# Substitutions in a minibinder against N-acetylmuramoyl-L-alanine amidase

The target is N-acetylmuramoyl-L-alanine amidase.

Target sequence: MKFMLDAGHGYNTPGKRSPDGFKEYEFNRAVASYAKESLLTYQNVTVYFAHSDKNDVPLKQRTDFANSLGVDVYVSIHANAAGNGTAWVDAEGIETYIHTSKPKESLALAKKVQASLINKTGVKDRGVKTADFHVLRESSMTAILIECGFMTSRRDIKLLRSDYYRKACAEAIVKALAQQYGLKAKPKPAPAKPPAAKPAPAMPAPAEPATPPSKPSEDLHKVQVGAFSDRKNAEELVKQLKKAGFDASIL

Starting binder sequence: MLTREELYKKIQAVLFLLYVAASDAGDNEAAKELMAAMKAVRKLMGLDDGDDSMDQLDREKKKARGA

Structure prediction before any mutation:
């Protein structure tokens, strides 16, 4: 299955802050990164990001990318703000949005995600809601948008700053995805005598084929364009990129 | 044979990946050119609606909360 994770906004997006200057993107990116790591522990999973680490990606380019790839599920990760975001207010809690057309698959997923988040975090349940947001309207696949708490809430902002809370949100989201789509965990390695080194967790597929790079004049700047729990899925992306005329390899 | 629409979708996906790579590496000149290329392809696909969409979500959220 192909998942698009979307850390809402970007590092330099003005106006999406708490009254004390906390940037929404810091939360959104952390949750997206933890959710990717957790998803990659399942079989037959591919994860893409609709965002960049440095610059804001416009909404149109985010949905164009997902639609062009034909991903199966789009998950947008946000933190909420009440009013203009400059004052502390009482509004608090978690809500999950689907498009106003109430697609059946999106509604089923949003209910599981919302319940999983509330069960994991104990934060106030604001329920599943509908809205005509760009990412929900313009995505050609099942899409949800999650508001993981209010940056304008003195209670919620402490959670949004917490790495523990960011991990909890990611685990809750991924648990709901695994439940909705019947994702199966990768086989655990058999217990082994301790050798000199621990087994690493399942990272995106291992290094390039055994062919060595040819010479120092090929100090190539490489781009990782995907992360996969199954090498066959990484091989399929490499095949698609080669069809498009690019050199591609598995790292 | 790929259709014109299928070819445009493939180009968009590749341009996006190149844009993210340039952006993440701090190559702002390349990122600017790649964003311009994505916008040009979007226009050729007939999808240019003219809105700079970063602020659009904030306006949509304000609408959804009500006055």
């Amino acid at each position: 299955m192909k998942f698009m994770l979307d850390a809402g906004h970007g590092y330099n997006t003005p106006g999406k802050r708490s009254p004390d200057g906390f940037k929404e993107y810091e939360f959104n990116r952390a949750v997206a990164s933890y959710a990717k790591e957790s998803l990659l522990t399942y079989q037959n999973v591919t994860v893409y990001f609709a965002h960049s680490d440095k610059n804001d990606v416009p909404l149109k380019q985010r949905t164009d990318f997902a639609n062009s790839l034909g991903v199966d599920v789009y998950v947008s990760i946000h933190a909420n703000a009440a009013g203009n975001g400059t004052a502390w207010v009482d509004a608090e809690g978690i809500e999950t949005y689907i498009h106003t057309s109430k697609p059946k698959e999106s509604l089923a997923l949003a209910k599981k995600v919302q319940a999983s988040l509330i069960n994991k975090t104990g934060v106030k349940d604001r329920g599943v809601k509908t809205a005509d947001f760009h990412v929900l309207r313009e995505s050609s696949m099942t899409a949800i948008l999650i508001e993981c708490g209010f940056m304008t809430s003195r209670r919620d902002i402490k959670l949004l700053r917490s790495d523990y809370y960011r991990k909890a949100c990611a685990e809750a989201i991924v648990k709901a995805l695994a439940q909705q789509y019947g994702l199966k965990a990768k086989p655990k390695p058999a217990p082994a005598k301790p050798p000199a080194a621990k087994p690493a967790p399942a990272m995106p597929a291992p290094a390039e084929p055994a062919t060595p790079p040819s010479k120092p004049s090929e100090d190539l700047h490489k781009v990782q364009v995907g992360a996969f729990s199954d090498r066959k899925n990484a091989e399929e992306l490499v095949k698609q990129l080669k069809k498009a005329g690019f050199d591609a390899s598995i790292l | 044979m790929l259709t014109r629409e299928e070819l445009y979708k493939k180009i968009q996906a590749v341009l996006f990946l190149l844009y993210v790579a340039a952006s993440d590496a701090g190559d702002n000149e390349a990122a600017k050119e790649l964003m311009a290329a994505m916008k040009a392809v979007r226009k050729l696909m007939g999808l240019d609606d003219g809105d700079d969409s970063m602020d659009q979500l904030d306006r949509e959220k304000k609408k959804a909360r009500g006055a």

All structures, and all judgments of whether a substitution strengthens, weakens or preserves binding, are computed rather than measured.

## Binder position 23, helix 3 and the adjoining loop

Round 1 changes the binder from S to A at position 23, Q to I at 56 and L to F at 57. Predicted affinity falls sharply. In the starting design, S23 hydrogen-bonds to target S52 and N55, Q56 lies at the interface edge, and L57 rests against target L59, H78 and F133. The variant cannot be placed reliably. Losing the serine hydroxyl or crowding position 57 could contribute, but neither is isolated.

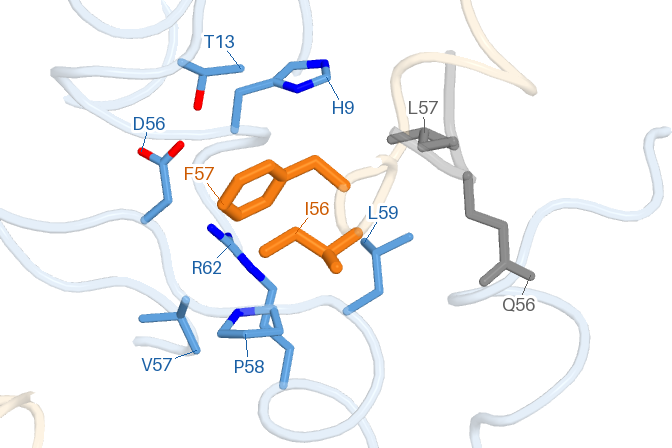
L to F at 57 and Q to I at 56, laid onto the earlier pose near target H9, L59 and R62, with old side chains gray, new ones orange and target residues blue. Only one of the repeated predictions is pictured each time, with dashes for its possible hydrogen bonds; some don't hold up in repeat predictions, and the text doesn't count them.

Round 2, S to F at position 53, is predicted to reduce affinity. This loop serine only grazes target L59, and the variant has no dependable pose, so contacts do not explain the loss. The starting design remains the template, the best design so far.

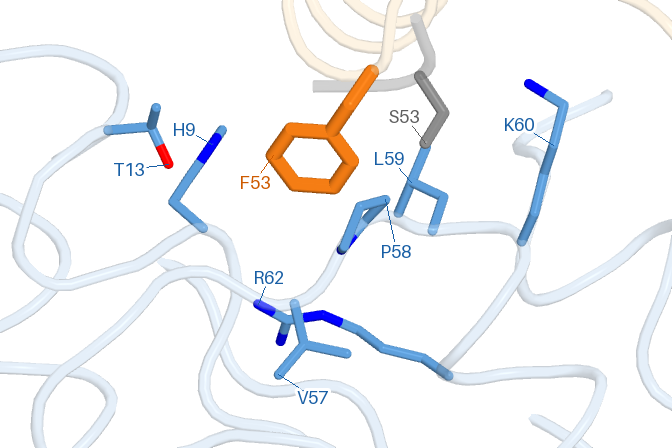
S to F at 53, near target P58, L59 and K60.

## The surfaces around target F65 and H78

For round 3, Q to Y at position 12 in helix 1, modelled binding improves. The glutamine hardly reaches target D64 and S68, whereas the tyrosine lies against target Q61, D64 and F65. Binder A13 also gains contact with target L69. The broad ring probably covers a helical surface that glutamine leaves exposed. This variant becomes the template.

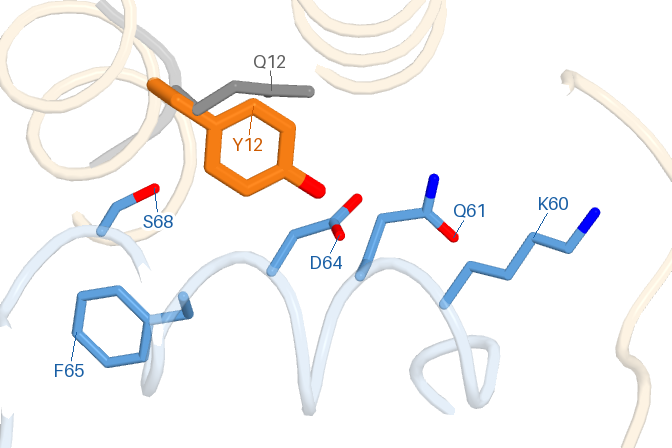
Q to Y at 12, beside target Q61, D64 and F65.

Round 4 combines A to V at position 13, K to R at 61 and K to E at 62, and the set is predicted to favor binding. V13 adds target S68 to the alanine's contacts with F65 and L69. In helix 3, R61 keeps the lysine's hydrogen bond to target H78 and salt bridge to E147, and also reaches target E24 and the A79 backbone. Arginine's branched, charged tip plausibly suits this acidic site. Position 62 stays peripheral. No substitution can be credited alone, and all three enter the template.

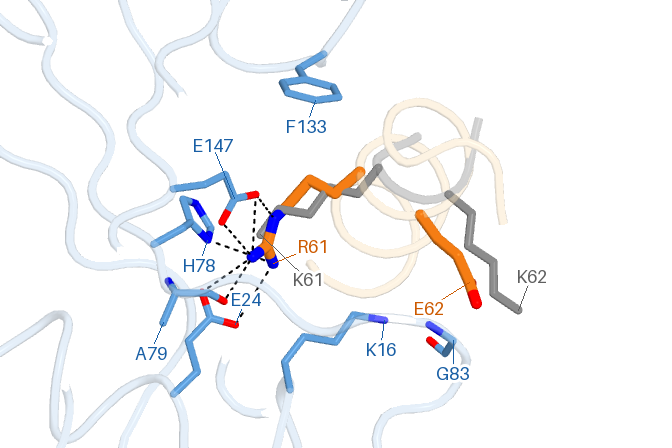
K to R at 61 and K to E at 62, with target K16, E24, H78 and E147.

## Binder helices 1 and 2 and the loop to helix 3

Round 5 places E to Q at position 33, and computed affinity is essentially unchanged. Neither residue makes lasting contact with the target from this part of helix 2, which may explain why the charge matters little. The template is retained.

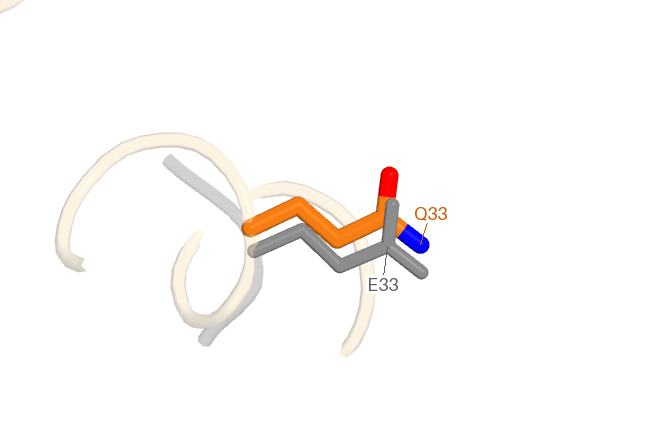
E to Q at 33, with no target residue close enough to be drawn.

Round 6, S to K at position 23, is predicted to reduce affinity greatly. Lysine touches target N55 and bonds to it through the binder backbone, but the serine's side-chain hydrogen bonds disappear. Binder F16 also loses contact with target A50, and binder V20 with target S52. The site appears to need a short hydroxyl-bearing residue, consistent with round 1.

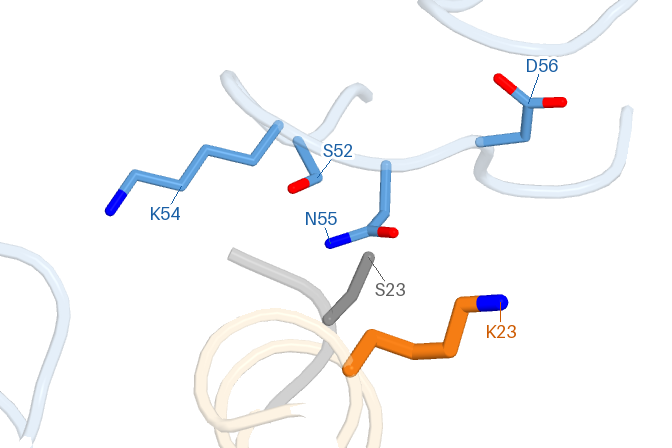
S to K at 23, beside target S52 and N55.

Round 7 introduces R to Q at position 4, E to Q at 33 and M to P at 54, and binding is expected to improve. Positions 4 and 33 have no stable target contact before or after. Proline gives up the methionine's contacts with target G8, H9, D56, L59 and R62. The binder loop trades a salt bridge from D48 to target K60 for backbone hydrogen bonds from D49 and D51 to the same lysine. Proline may favor this loop shape, although its effect is not isolated. All three substitutions are carried forward.

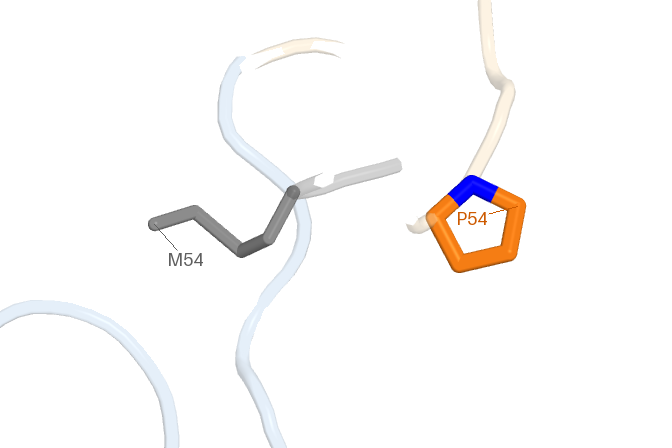
M to P at 54, with the old binder laid onto the new pose and no target residue close enough to be drawn.

Round 8 applies K to V at position 10, D to W at 52 and Q to M at 56, which the model finds strongly unfavorable. Position 10 shifts from target F228 to F246. W52 presses against target P58, K60 and Q61, where aspartate made little contact, and M56 adds target H134 to L59. However, binder G50 and D51 lose their backbone hydrogen bonds to target K60. The bulky tryptophan may disturb the loop, but the other substitutions could share responsibility.

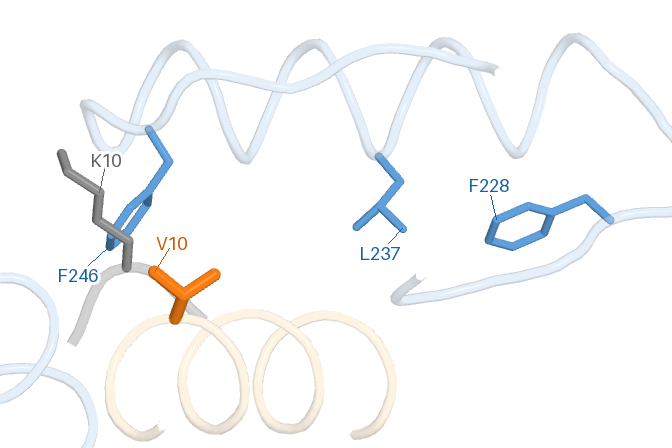
K to V at 10, near target F228, L237 and F246.

## Binder helix 1 and position 42

Round 9 tests Y to H at position 12, and predicted affinity drops steeply. Histidine still touches target D64 and F65, but hydrogen-bonds to target Q61 in place of the tyrosine's bond to D64. Binder D49 and G50 also lose their bonds to target K60. The smaller, more polar ring probably covers this surface less well.

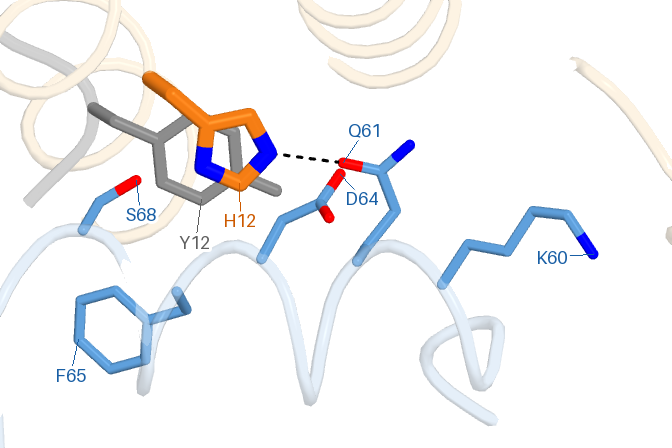
Y to H at 12, beside target Q61, D64 and F65.

Round 10, with V to L at position 14, D to Y at 24 and R to E at 42, is predicted to weaken binding severely. In the template, V14 meets target V225 and L241, D24 hydrogen-bonds to target S52 and the D53 backbone, and R42 forms a salt bridge with target D64. No reliable pose emerges. Glutamate at 42 could repel D64, though the cause remains unresolved.

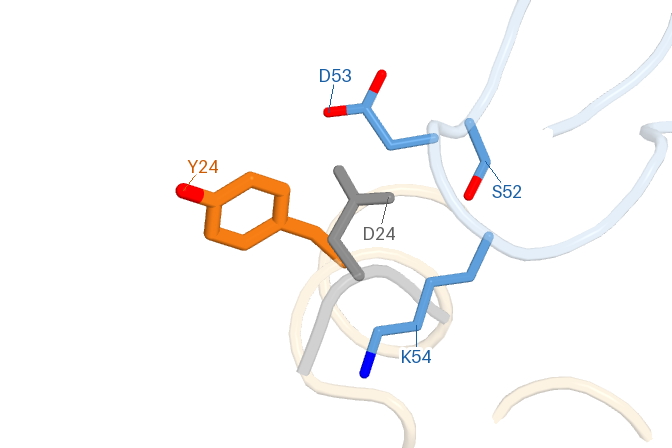
D to Y at 24, laid onto the earlier pose near target S52, D53 and K54.

For round 11, F to Y at position 16, S to G at 23 and R to W at 42, modelled binding deteriorates greatly. F16 normally sits among target A50, V57, Q61 and F65, a largely nonpolar site that may not accommodate a hydroxyl. The other substitutions remove the S23 hydroxyl and the R42 charge. The variant's placement is uncertain, and these effects cannot be separated.

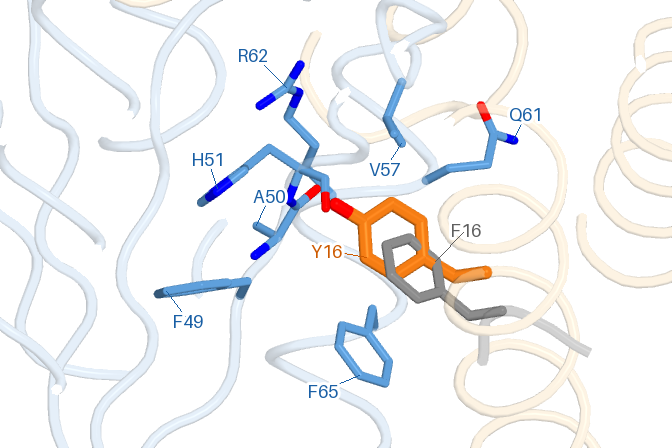
F to Y at 16, laid onto the earlier pose among target A50, V57, Q61 and F65.

## Contacts near target H78, N55 and D64

Round 12, L to E at position 57, appears inconsequential for predicted binding. Leucine contacts target H78, while glutamate hydrogen-bonds to it and also touches target L59. The new bond may offset the cost of partly burying a charge. The template keeps leucine.

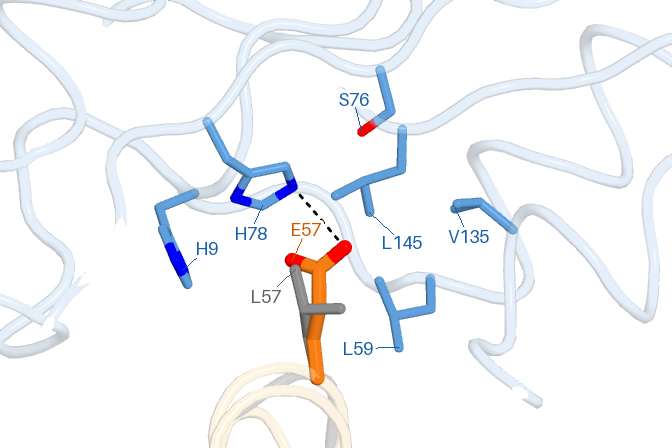
L to E at 57, near target H9, L59 and H78.

Round 13 makes Y to N at position 19, and computed affinity is much lower. The tyrosine only brushes target N55 and V57, and the asparagine only brushes Q61, so direct contacts explain little. Elsewhere, binder Y12 and M35 lose contact with target Q61, and binder S23 loses its bond to target S52. The ring may help hold neighboring residues in position.

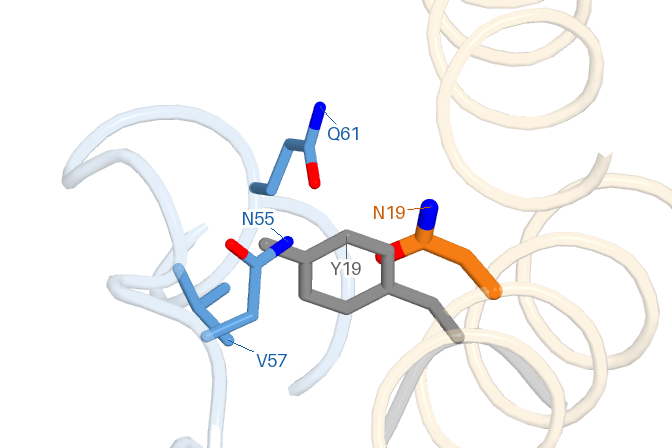
Y to N at 19, near target N55, V57 and Q61.

Round 14, V to N at position 20, is predicted to lower affinity. Valine sits against target S52, which asparagine scarcely touches, and binder S23 and D24 both lose their hydrogen bonds to that serine. A compact nonpolar residue here seems to support the adjacent polar contacts.

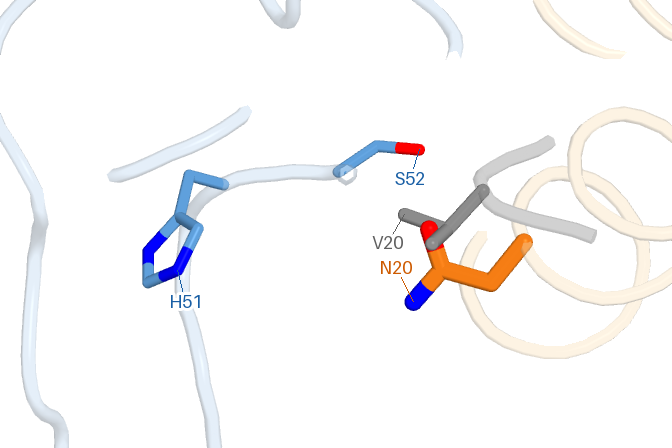
V to N at 20, beside target H51 and S52.

For round 15, N to D at position 28, Q to E at 56 and A to Q at 67, binding is expected to remain about the same. D28 gains a salt bridge to target K54, position 56 keeps its contact with target L59, and position 67 stays off the interface. Binder D49 loses its bond to target K60. The added salt bridge brings no evident net gain, and the template stands.

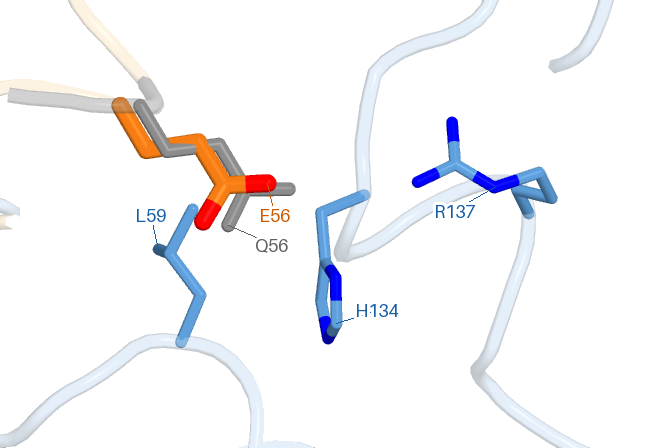
Q to E at 56, near target L59, H134 and R137.

Round 16 combines Y to F at position 12, N to K at 28 and L to K at 47, a set predicted to be unfavorable. F12 keeps the ring contacts with target Q61, D64 and F65 but cannot hydrogen-bond to D64. Position 28 loses its marginal contact with target N55, and position 47 still only skims target D64. The missing hydroxyl is a plausible cause, consistent with round 9, but is not tested alone.

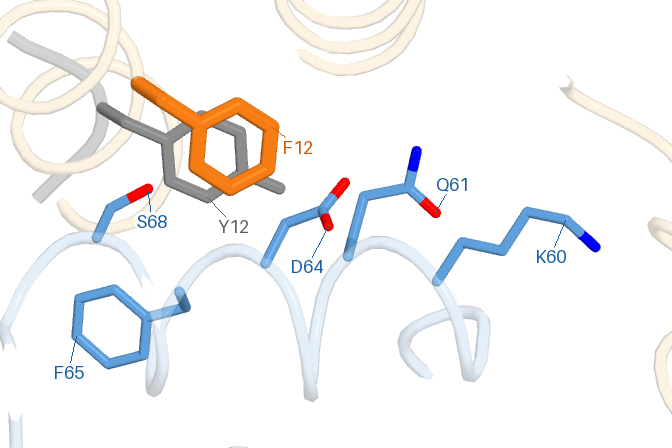
Y to F at 12, beside target Q61, D64 and F65.

## The overall interface

The best design is the round 7 template, which also carries the substitutions from rounds 3 and 4. It is predicted to bind far better than the starting design, and its interface is modelled with confidence.

Final binder sequence: MLTQEELYKKIYVVLFLLYVAASDAGDNEAAKQLMAAMKAVRKLMGLDDGDDSPDQLDREREKARGA

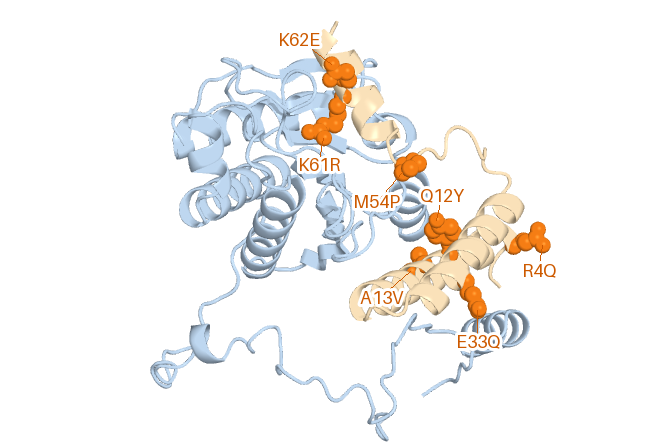
The final complex, with the target pale blue, the binder pale orange and side chains that differ from the start as orange spheres.

The predictions favor a binder whose helix 1 covers the target surface around F65, using tyrosine at 12 alongside nonpolar V13, F16 and L17. Farther along, they favor the large ring of Y19, a compact nonpolar residue at 20, and serine at 23 bonding to target S52 and N55.

The best model also pairs binder R42 with target D64, R61 with target E24 and E147, and E60 with target R137, while the loop backbone bonds to target K60. These contacts are not tested individually. Binder position 57 accepts leucine or glutamate, and position 33 glutamate or glutamine.

The predictions argue against histidine at 12, asparagine at 19 or 20, lysine at 23 and phenylalanine at 53. With less certainty, they also discourage other replacements of S23, removal of the positive charge at 42 and a bulky residue at 52.